The starting design is an antibody Fv modelled against a YqgE/AlgH family protein from unclassified Betaproteobacteria.

Target: MKSSRRAALLALPVWFLAAAACAQGTSNTFFLVARPGMPDPNFRESVVLVTQDERGQATGVIINRPTDRSLAELLPSERFKSFTEPIFFGGPVAQQGLFAVFRAERLAGEAVTMLPGLYLALQPGTIDALINSPPPRIRFFSGYSGWAPGQLRGELERGDWLVVDADADTVFRKDTSKLWQDMVRRAGAIRADAGPAGQSRPRLTSSDR

Starting design: VH: QVQLQESGPGLVKPSETLSLTCTVSGFSLSNEWWHWVRQAPGKGLEWLGVIQYNGGTDYNTPFTSRLTISVDTSKNQFSLKLSSVTAADTAVYYCARQEFLDGLHWGQGTLVTVSS VL: EIVLTQSPDFQSVTPKEKVTITCRASQSVFFGLHWYQQKPDQSPKLLIKHFFQSVSGIPSRFSGSGSGTDFTLTINSLEAEDAATYYCQQSYNDPWTFGQGTKLEIK

The two are predicted to dock like this:
């Protein structure tokens, strides 16, 4: 019998219209890469696109856990028929809700800025608008991931995660079946290439298995 | 044919722990979501929480300090424990099965009365 | 928390009538709205999933419609066996919530 992390408390609204607009350009966004032996079953072998605010609260989605259903298959109607890519499992918070990561030239609505031109839609009104007028690139997620203030820092200090620079092309990779292995290898190569001091990266150490 | 059967004591004393088990037959627990919902006599439905077959849980906020949902895949069962019960916890307790992004399929329900 | 408000709370109806029951969500639940029937002394039974989709084994007189925050369950030709309490439920966000219920009785 396993006890699970209390991820539901992390679903507390961390965003309001003024904060989302003011937070542009101050977000800290990266990939969290689960170490081998990750204790939380929700995150084993996961790569998570995460942004952290000034208070240490973090929000994101797992980007390498496709489900076997698309919106077109789940909701067979004219409105959804073009959305044929798999829905991804984004995390344990609101697991049956629908969220999206999408590209846009500028933010037009309620969304979290992840990277320049890359946004996370958590609000149902934004999801509805994206379906009615699809952006050039969109991926849908059931559930999302969240961390209370101090929680992610504790997990990093414990060595649960490797940290890798985030990029939009990786988020939209069609085949994610080897993404975790690639990111673990990338994190190890970056550490090895940093030289004796490792000056330019956070002090997260990959562990050998 | 999938069947869900709740079992456990029908009477629990105040301040004790309410403990129920849902036995699943005709289907494996794997790859799905398993819920507990309750209904006080003459009242509406109240969601208590969910467990995935891998042990991941989510609880309704008022119950986070008192509720534990667990799974035993070897017995094809999942369980509910609710500590420190009062008369307000008297209800019919339902277990329910959920497929991905689908509605609930309910067990028979079992009445639990909290009384001295 | 998302509040679901049903209307009416109670309705006395005649067989063969068309009956509508509404559910209003305090915020959008997108497609995560489901309808259940609960007959006296029975467990709830799933009638309509994703606000519009029929469920195998449910009579075709039951249908659902709506969008976003406003949803409707329709019984096109009521039968005596449809006397029950009807609940809407949202699965879009935590915690999952139910409407207060609509009780239908046969006149």
């Amino acid at each position: 019998m396993k006890s699970s992390r209390r991820a539901a408390l992390l679903a507390l609204p961390v965003w309001f219209l003024a904060a989302a607009a003011c937070a542009q350009g101050t977000s800290n966004t990266f990939f969290l890469v689960a170490r081998p032996g990750m204790p939380d079953p929700n995150f084993r072998e996961s790569v998570v696109l995460v942004t952290q605010d000034e208070r240490g609260q973090a929000t994101g989605v797992i980007i390498n856990r496709p489900t076997d259903r698309s919106l077109a298959e789940l909701l067979p109607s004219e409105r959804f028929k073009s959305f044929t890519e798999p829905i991804f499992f984004g995390g344990p918070v609101a697991q049956q809700g629908l969220f999206a990561v999408f590209r846009a030239e500028r933010l037009a609505g309620e969304a979290v800025t992840m990277l320049p031109g890359l946004y996370l839609a958590l609000q149902p009104g934004t999801i509805d608008a994206l379906i009615n007028s699809p952006p050039p690139r969109i991926r849908f997620f059931s559930g999302y991931s969240g961390w209370a203030p101090g929680q992610l820092r504790g997990e990093l200090e414990r060595g649960d995660w490797l940290v890798v620079d985030a990029d939009a092309d990786t988020v939209f990779r069609k085949d994610t079946s080897k993404l975790w292995q690639d990111m673990v290898r990338r994190a190890g190569a970056i550490r090895a290439d940093a030289g004796p001091a490792g000056q330019s990266r956070p002090r997260l150490t990959s562990s050998d298995r | 044919q999938v069947q869900l059967q709740e079992s456990g004591p029908g009477l629990v004393k105040p301040s004790e722990t309410l403990s129920l088990t849902c036995t699943v037959s005709g289907f494996s627990l794997s790859n799905e979501w398993w819920h507990w919902v309750r209904q006080a006599p003459g009242k509406g439905l109240e969601w208590l929480g969910v467990i995935q077959y891998n042990g991941g849980t989510d609880y309704n906020t008022p119950f986070t300090s008192r509720l534990t949902i667990s799974v035993d895949t070897s017995k094809n069962q999942f369980s509910l424990k609710l500590s420190s019960v009062t008369a307000a916890d008297t209800a019919v307790y339902y277990c329910a099965r959920q497929e991905f992004l689908d509605g609930l399929h309910w067990g028979q329900g079992t009445l639990v009365t909290v009384s001295s | 928390e998302i509040v679901l408000t049903q209307s009416p709370d109670f309705q006395s109806v005649t067989p063969k009538e068309k009956v509508t029951i509404t559910c209003r969500a305090s915020q959008s639940v997108f497609f995560g709205l489901h309808w259940y029937q609960q007959k006296p002394d029975q467990s709830p039974k799933l009638l309509i999933k994703h606000f519009f989709q029929s469920v195998s084994g449910i009579p075709s007189r039951f249908s659902g419609s709506g969008s976003g925050t406003d949803f409707t369950l329709t019984i096109n030709s009521l039968e005596a066996e449809d006397a029950a309490t009807y609940y809407c439920q949202q699965s879009y966000n935590d915690p999952w919530t139910f409407g207060q219920g609509t009780k239908l009785e046969i006149k």

All structures and changes in binding described here come from computation, and none is measured experimentally. Numbering is sequential along each chain; binder residues are marked VH or VL, and unmarked residues are the target's.

The Fv closes around the target loop bearing Gln96, which meets VH Gln98, VH Leu101 and VL Trp96. Beside it, VL Phe30, VL Phe31, VL His50 and VL Tyr92 cover a hydrophobic patch that includes Leu74, Leu75, Leu98 and Ile127. VH Phe100 lies against Thr67, Arg69, Ile87 and Ser142. This design is the first incumbent, the best so far, from which each new design is made and against which it is judged.

The first design has glutamate in place of VH Leu101 and glycine in place of both VL Asn93 and VL Asp94. It is predicted to bind far more weakly. No reliable pose emerges, so only the old contacts offer clues. The leucine rests on Leu74 and Gln96, where a charge is probably costly to bury, and two glycines may loosen CDR-L3 while removing its hydrogen bond to Ala94.

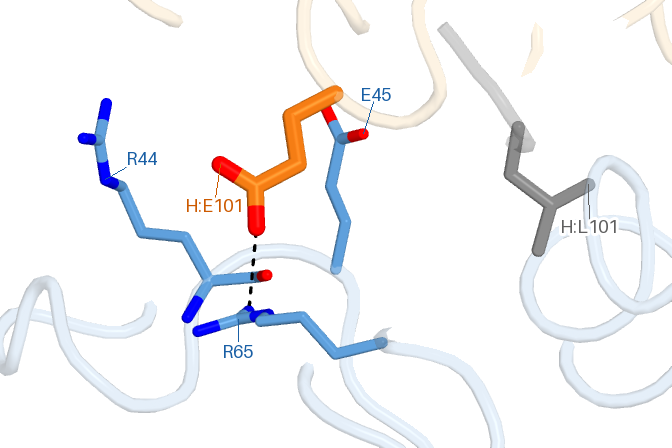
Glutamate in place of VH Leu101, with the old binder laid onto the new pose, shows the old side chain in gray, the new in orange, and target Arg44, Glu45 and Arg65 in blue. The close-ups each come from a single predicted structure, whose polar contacts are dashed; the text counts only contacts that most of the models share.

With leucine in place of VL Phe30, the modelled interface improves. This CDR-L1 side chain keeps its contacts with Leu98, Ile127 and Asp128 and gives up Phe80 and Ile131, suggesting that a compact aliphatic group fits against the helix more comfortably than a ring. This design becomes the incumbent.

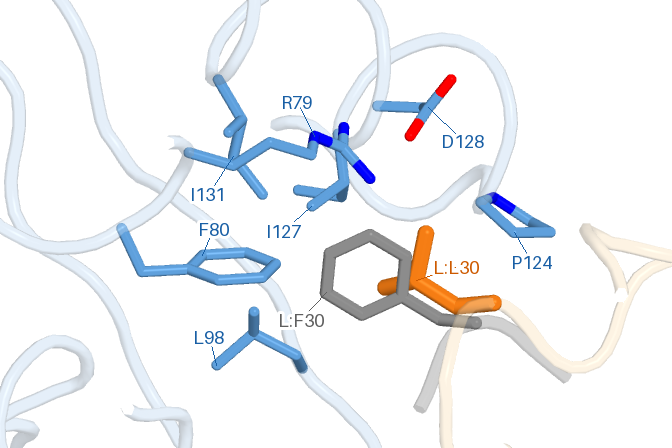
Leucine in place of VL Phe30 is shown with Phe80, Leu98, Ile127, Asp128 and Ile131.

Glutamate in place of VH Tyr59, tyrosine in place of VH Leu101 and glutamine in place of VL Tyr92 are together strongly disfavored by the calculation. The Fv cannot be placed with confidence. VH Tyr59 has no lasting contact, so likelier causes are crowding at VH 101 and loss of the VL tyrosine, which covers Gly97, Leu98 and Pro124.

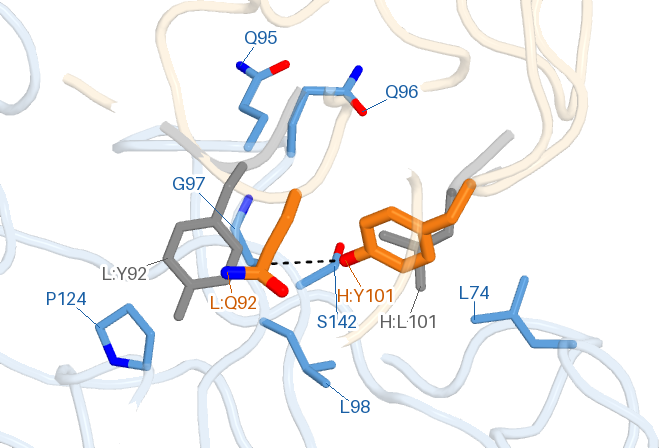
Tyrosine in place of VH Leu101 and glutamine in place of VL Tyr92 appear with Leu74, Gln96, Leu98 and Pro124.

Tyrosine in place of VH Gln52 leaves predicted binding about the same. The ring settles against Gln95, which the CDR-H2 glutamine only grazes, but hydrogen bonds from VH Trp33 to Gln95 and from the VH Leu101 backbone to Gln96 disappear. Gains and losses may cancel, and the incumbent stays.

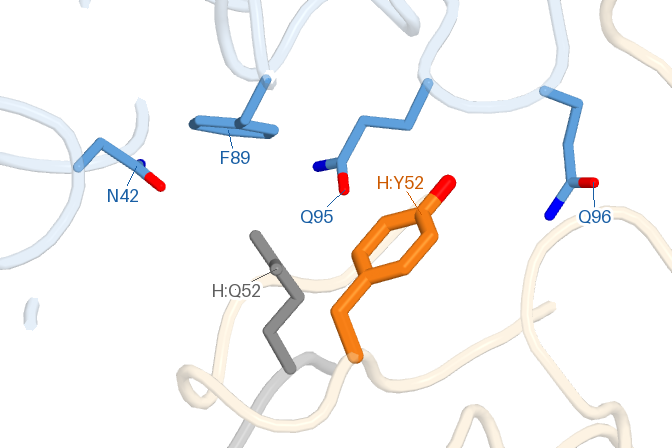
Tyrosine in place of VH Gln52 is drawn with Asn42, Phe89, Gln95 and Gln96.

Tyrosine in place of each of VH Leu101, VL His50 and VL Phe52 is predicted to weaken binding greatly. VH Tyr101 adds a hydrogen bond to the Gly97 backbone and VL Tyr50 reaches Leu74, but VL 52 leaves Ser77 and the pose shifts. The added bulk may prevent the original seating.

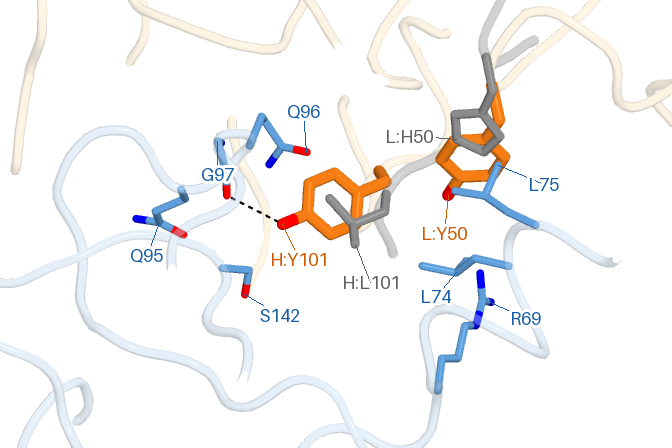
Tyrosines in place of VH Leu101 and VL His50 are shown with Leu74, Leu75, Gln96 and Gly97.

With glutamine in place of VH Thr57, leucine in place of VH Gln98 and glutamate in place of VL Asp94, the modelled interface deteriorates. VH 57 stays off the target, and the glutamate preserves the bond to the Ala94 backbone. Leucine, however, cannot hydrogen-bond to Gln96 as glutamine does, and VL Tyr92 loses its bonds to Gly97 and Leu98. These polar losses plausibly explain the decline.

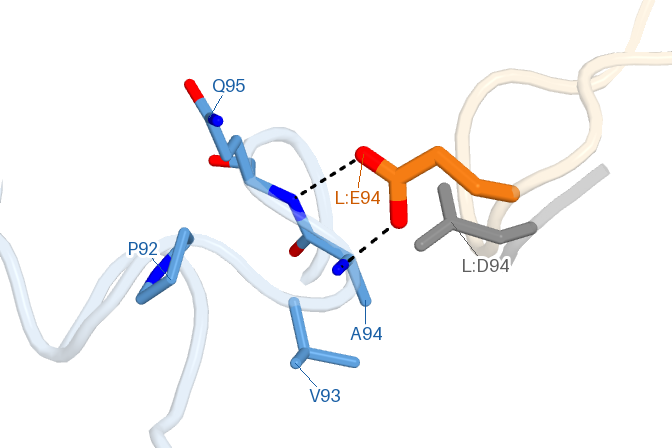
Glutamate in place of VL Asp94 appears with the target loop from Pro92 to Gln95.

Threonine in place of VL Gln53 is predicted to be harmless but no help, and is not kept. The shorter side chain nearly loses touch with Pro76, suggesting that this CDR-L2 contact contributes little.

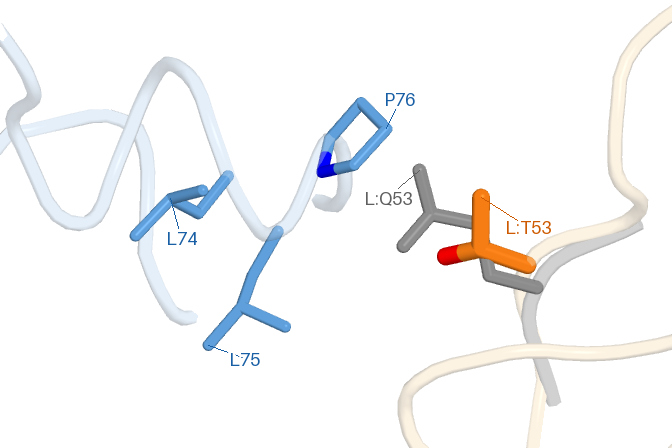
Threonine in place of VL Gln53 is drawn with Leu74, Leu75 and Pro76.

A design with alanine in place of VH Gln52, valine in place of VL Ser28 and methionine in place of VL Phe31 is predicted to bind much more weakly. Its pose is uncertain. In the incumbent, VL Phe31 sits among Leu75, Phe80 and Leu98, where flexible methionine may be a poor substitute for a rigid ring, although the other substitutions could share the blame.

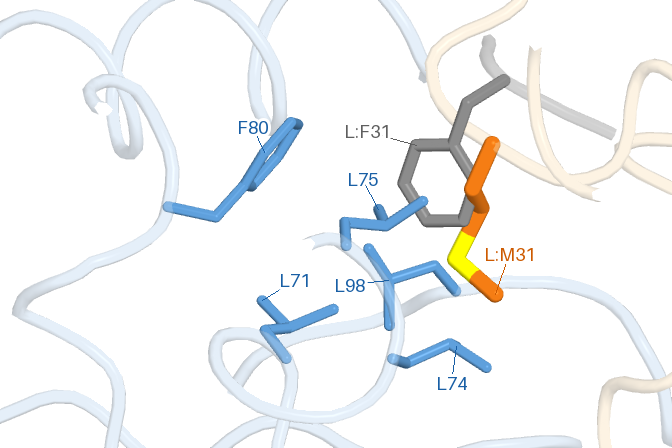
Methionine in place of VL Phe31 is shown with Leu71, Leu74, Leu75, Phe80 and Leu98.

Isoleucine in place of VL Leu30, phenylalanine in place of VL Tyr92 and glycine in place of VL Asn93 are predicted to be very harmful together. No dependable pose is found. Phenylalanine lacks the hydroxyl that bonds to the Leu98 backbone, but altered branching at VL 30 or a more flexible CDR-L3 could also matter.

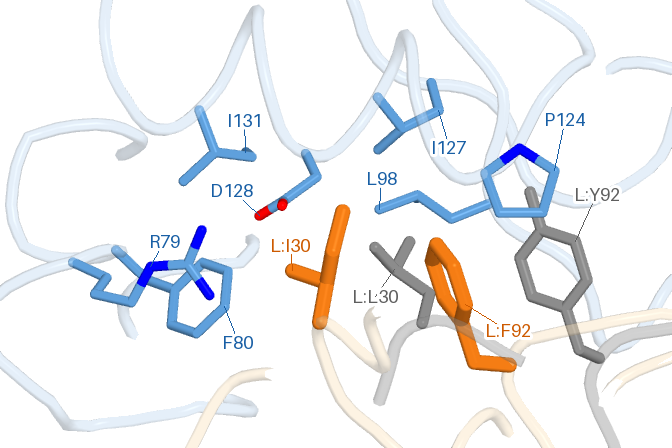
Isoleucine in place of VL Leu30 and phenylalanine in place of VL Tyr92 appear with Leu98, Pro124 and Ile127.

The combination of aspartate in place of VL Ser28, tryptophan in place of VL Tyr92 and threonine in place of VL Asn93 is disfavored by the calculation. Aspartate still meets Pro124, and threonine makes no lasting contact. Tryptophan covers the same residues as tyrosine without its hydrogen bonds, which suggests that aromatic packing alone is insufficient here.

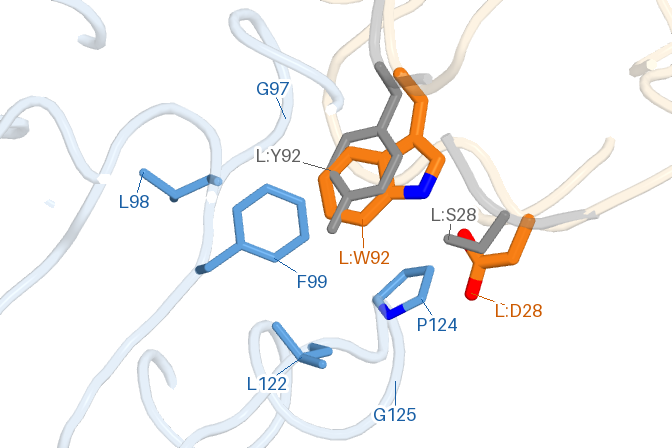
Tryptophan in place of VL Tyr92 and aspartate in place of VL Ser28 are drawn with Gly97, Leu98 and Pro124.

Phenylalanine in place of VH Trp33, leucine in place of VH Phe100 and tyrosine in place of VL Phe51 are predicted to strengthen binding. The leucine keeps Thr67 and Ser142 but withdraws from Arg69, Leu74 and Ile87, and VH Glu99 forms a salt bridge with Arg69. Removing the ring may open the arginine to an acidic partner. VH 33 loses its bond to Gln95, and VL Tyr51 only brushes Arg79. No substitution can be credited alone, and all three enter the incumbent.

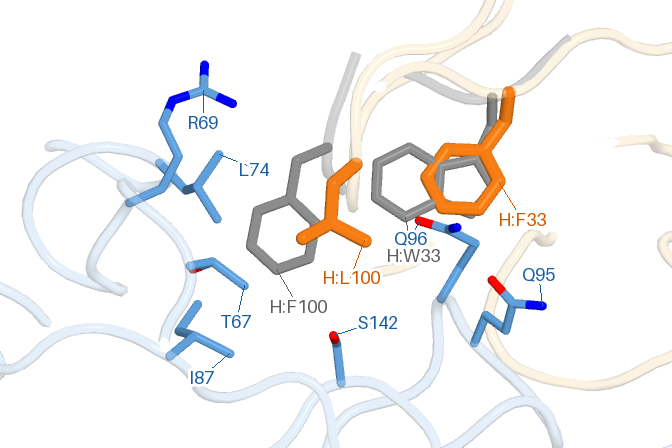
Leucine in place of VH Phe100 and phenylalanine in place of VH Trp33 are shown with Thr67, Arg69, Gln95 and Ser142.

With tyrosine in place of VH Phe33, aspartate in place of VH Gly56 and serine in place of VL Phe52, the modelled interface deteriorates sharply. The tyrosine meets Gln95 and the aspartate meets Asn42, but serine gives up the ring's hold on Leu75 and Ser77. The pose shifts and VL Phe31 leaves Leu71, so poorer coverage of the hydrophobic patch is one plausible cause.

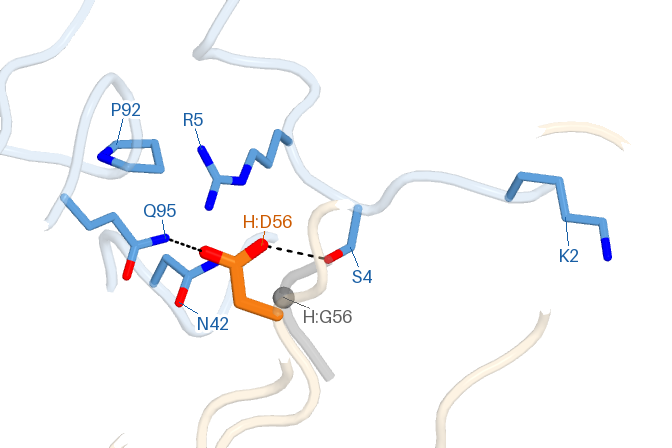
Aspartate in place of VH Gly56 appears with Arg5, Asn42, Pro92 and Gln95.

Alanine in place of VH Gly56 makes essentially no difference to predicted binding. Its methyl group only skims Pro41 and Asn42, apparently finding room but little to bury. The incumbent keeps glycine.

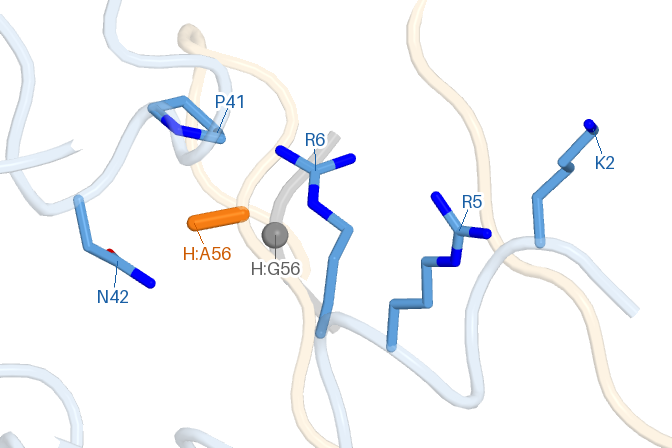
Alanine in place of VH Gly56 is drawn with Arg5, Pro41 and Asn42.

A design with glutamate in place of VH Asp102, asparagine in place of VL Ser91 and phenylalanine in place of VL Asn93 is predicted to bind more tightly. Each original residue is only marginally in contact. The longer acid now lies along Arg69 and takes over the salt bridge from VH Glu99, while the asparagine rests on Gln96 and the new ring on Pro124. Any of these could contribute, and all are carried forward.

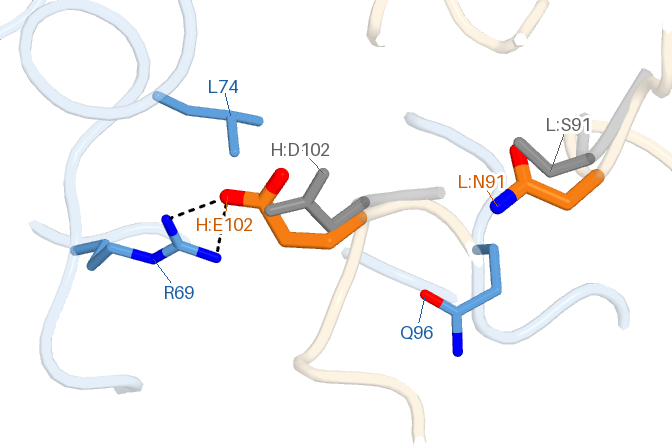
Glutamate in place of VH Asp102 and asparagine in place of VL Ser91 are shown with Arg69, Leu74 and Gln96.

Aspartate in place of VH Gly56, glycine in place of VH Glu102 and serine in place of VL Asn91 are predicted to weaken binding severely. Arg69 loses both its salt bridge and its hydrogen bond to the VH Leu100 backbone, and VL 91 recedes from Gln96. Releasing Arg69 is a likely cause, although VH Asp56, now seen in two strongly disfavored designs, may contribute.

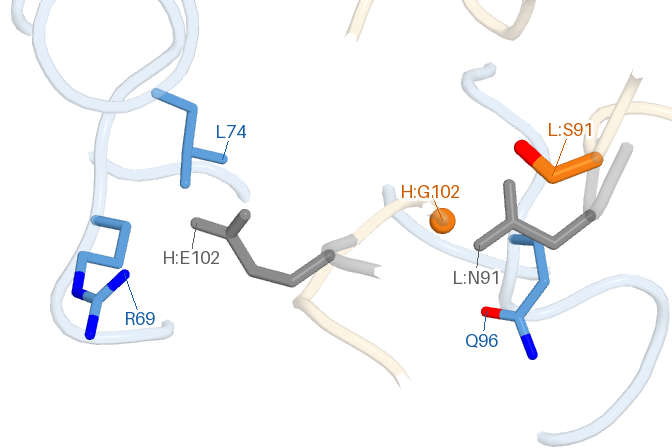
Glycine in place of VH Glu102 and serine in place of VL Asn91 appear with Arg69, Leu74 and Gln96.

With tyrosine in place of VH Gln52, phenylalanine in place of VH Leu100 and serine in place of VL Asn91, predicted binding is about unchanged, and the incumbent stands. The rings add contacts with Gln95, Arg69 and Ile87, while VH Leu101 loses Ile87 and Ser142. Serine again recedes from Gln96, so that change alone probably does not explain the preceding decline.

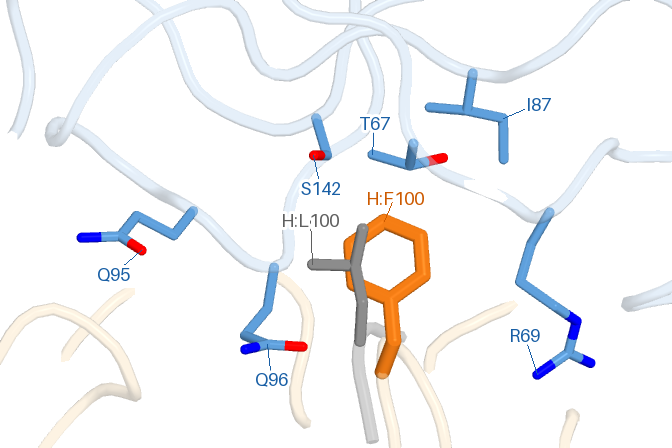
Phenylalanine in place of VH Leu100 is drawn with Thr67, Arg69, Ile87 and Ser142.

The best design overall carries VH Phe33, VH Leu100, VH Glu102, VL Leu30, VL Tyr51, VL Asn91 and VL Phe93. It has a confidently modelled interface and is predicted to bind far more tightly than the starting design.

Final design: VH: QVQLQESGPGLVKPSETLSLTCTVSGFSLSNEFWHWVRQAPGKGLEWLGVIQYNGGTDYNTPFTSRLTISVDTSKNQFSLKLSSVTAADTAVYYCARQELLEGLHWGQGTLVTVSS VL: EIVLTQSPDFQSVTPKEKVTITCRASQSVLFGLHWYQQKPDQSPKLLIKHYFQSVSGIPSRFSGSGSGTDFTLTINSLEAEDAATYYCQQNYFDPWTFGQGTKLEIK

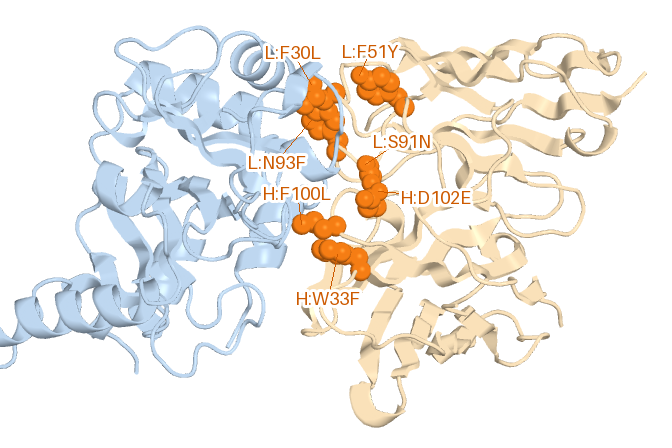
The whole final complex shows the target in pale blue and the binder in pale orange, with side chains that differ from the start as orange spheres.

The predictions favor a binder that engages three neighboring features of this target. At the Gln96 loop they favor hydrogen bonds backed by close packing: glutamine at VH 98, leucine at VH 101, tyrosine at VL 92, an acid at VL 94 and tryptophan at VL 96. Over the hydrophobic patch they favor leucine at VL 30, the only gain traced to a single substitution, accompanied by phenylalanines at VL 31, VL 52 and VL 93. At Arg69 they favor an acid that can reach it, such as glutamate at VH 102, with leucine or phenylalanine nearby at VH 100.

The changes to avoid are inferred from combined substitutions and are individually less certain. They include a charge or a large ring at VH 101, loss of the tyrosine hydroxyl at VL 92, removal of the rings at VL 31 or VL 52, aspartate at VH 56, and glycine at VH 102, VL 93 or VL 94. In these models, extra contacts bring no benefit when they come with a displaced pose or cost hydrogen bonds between the binder and Gln96 or Leu98.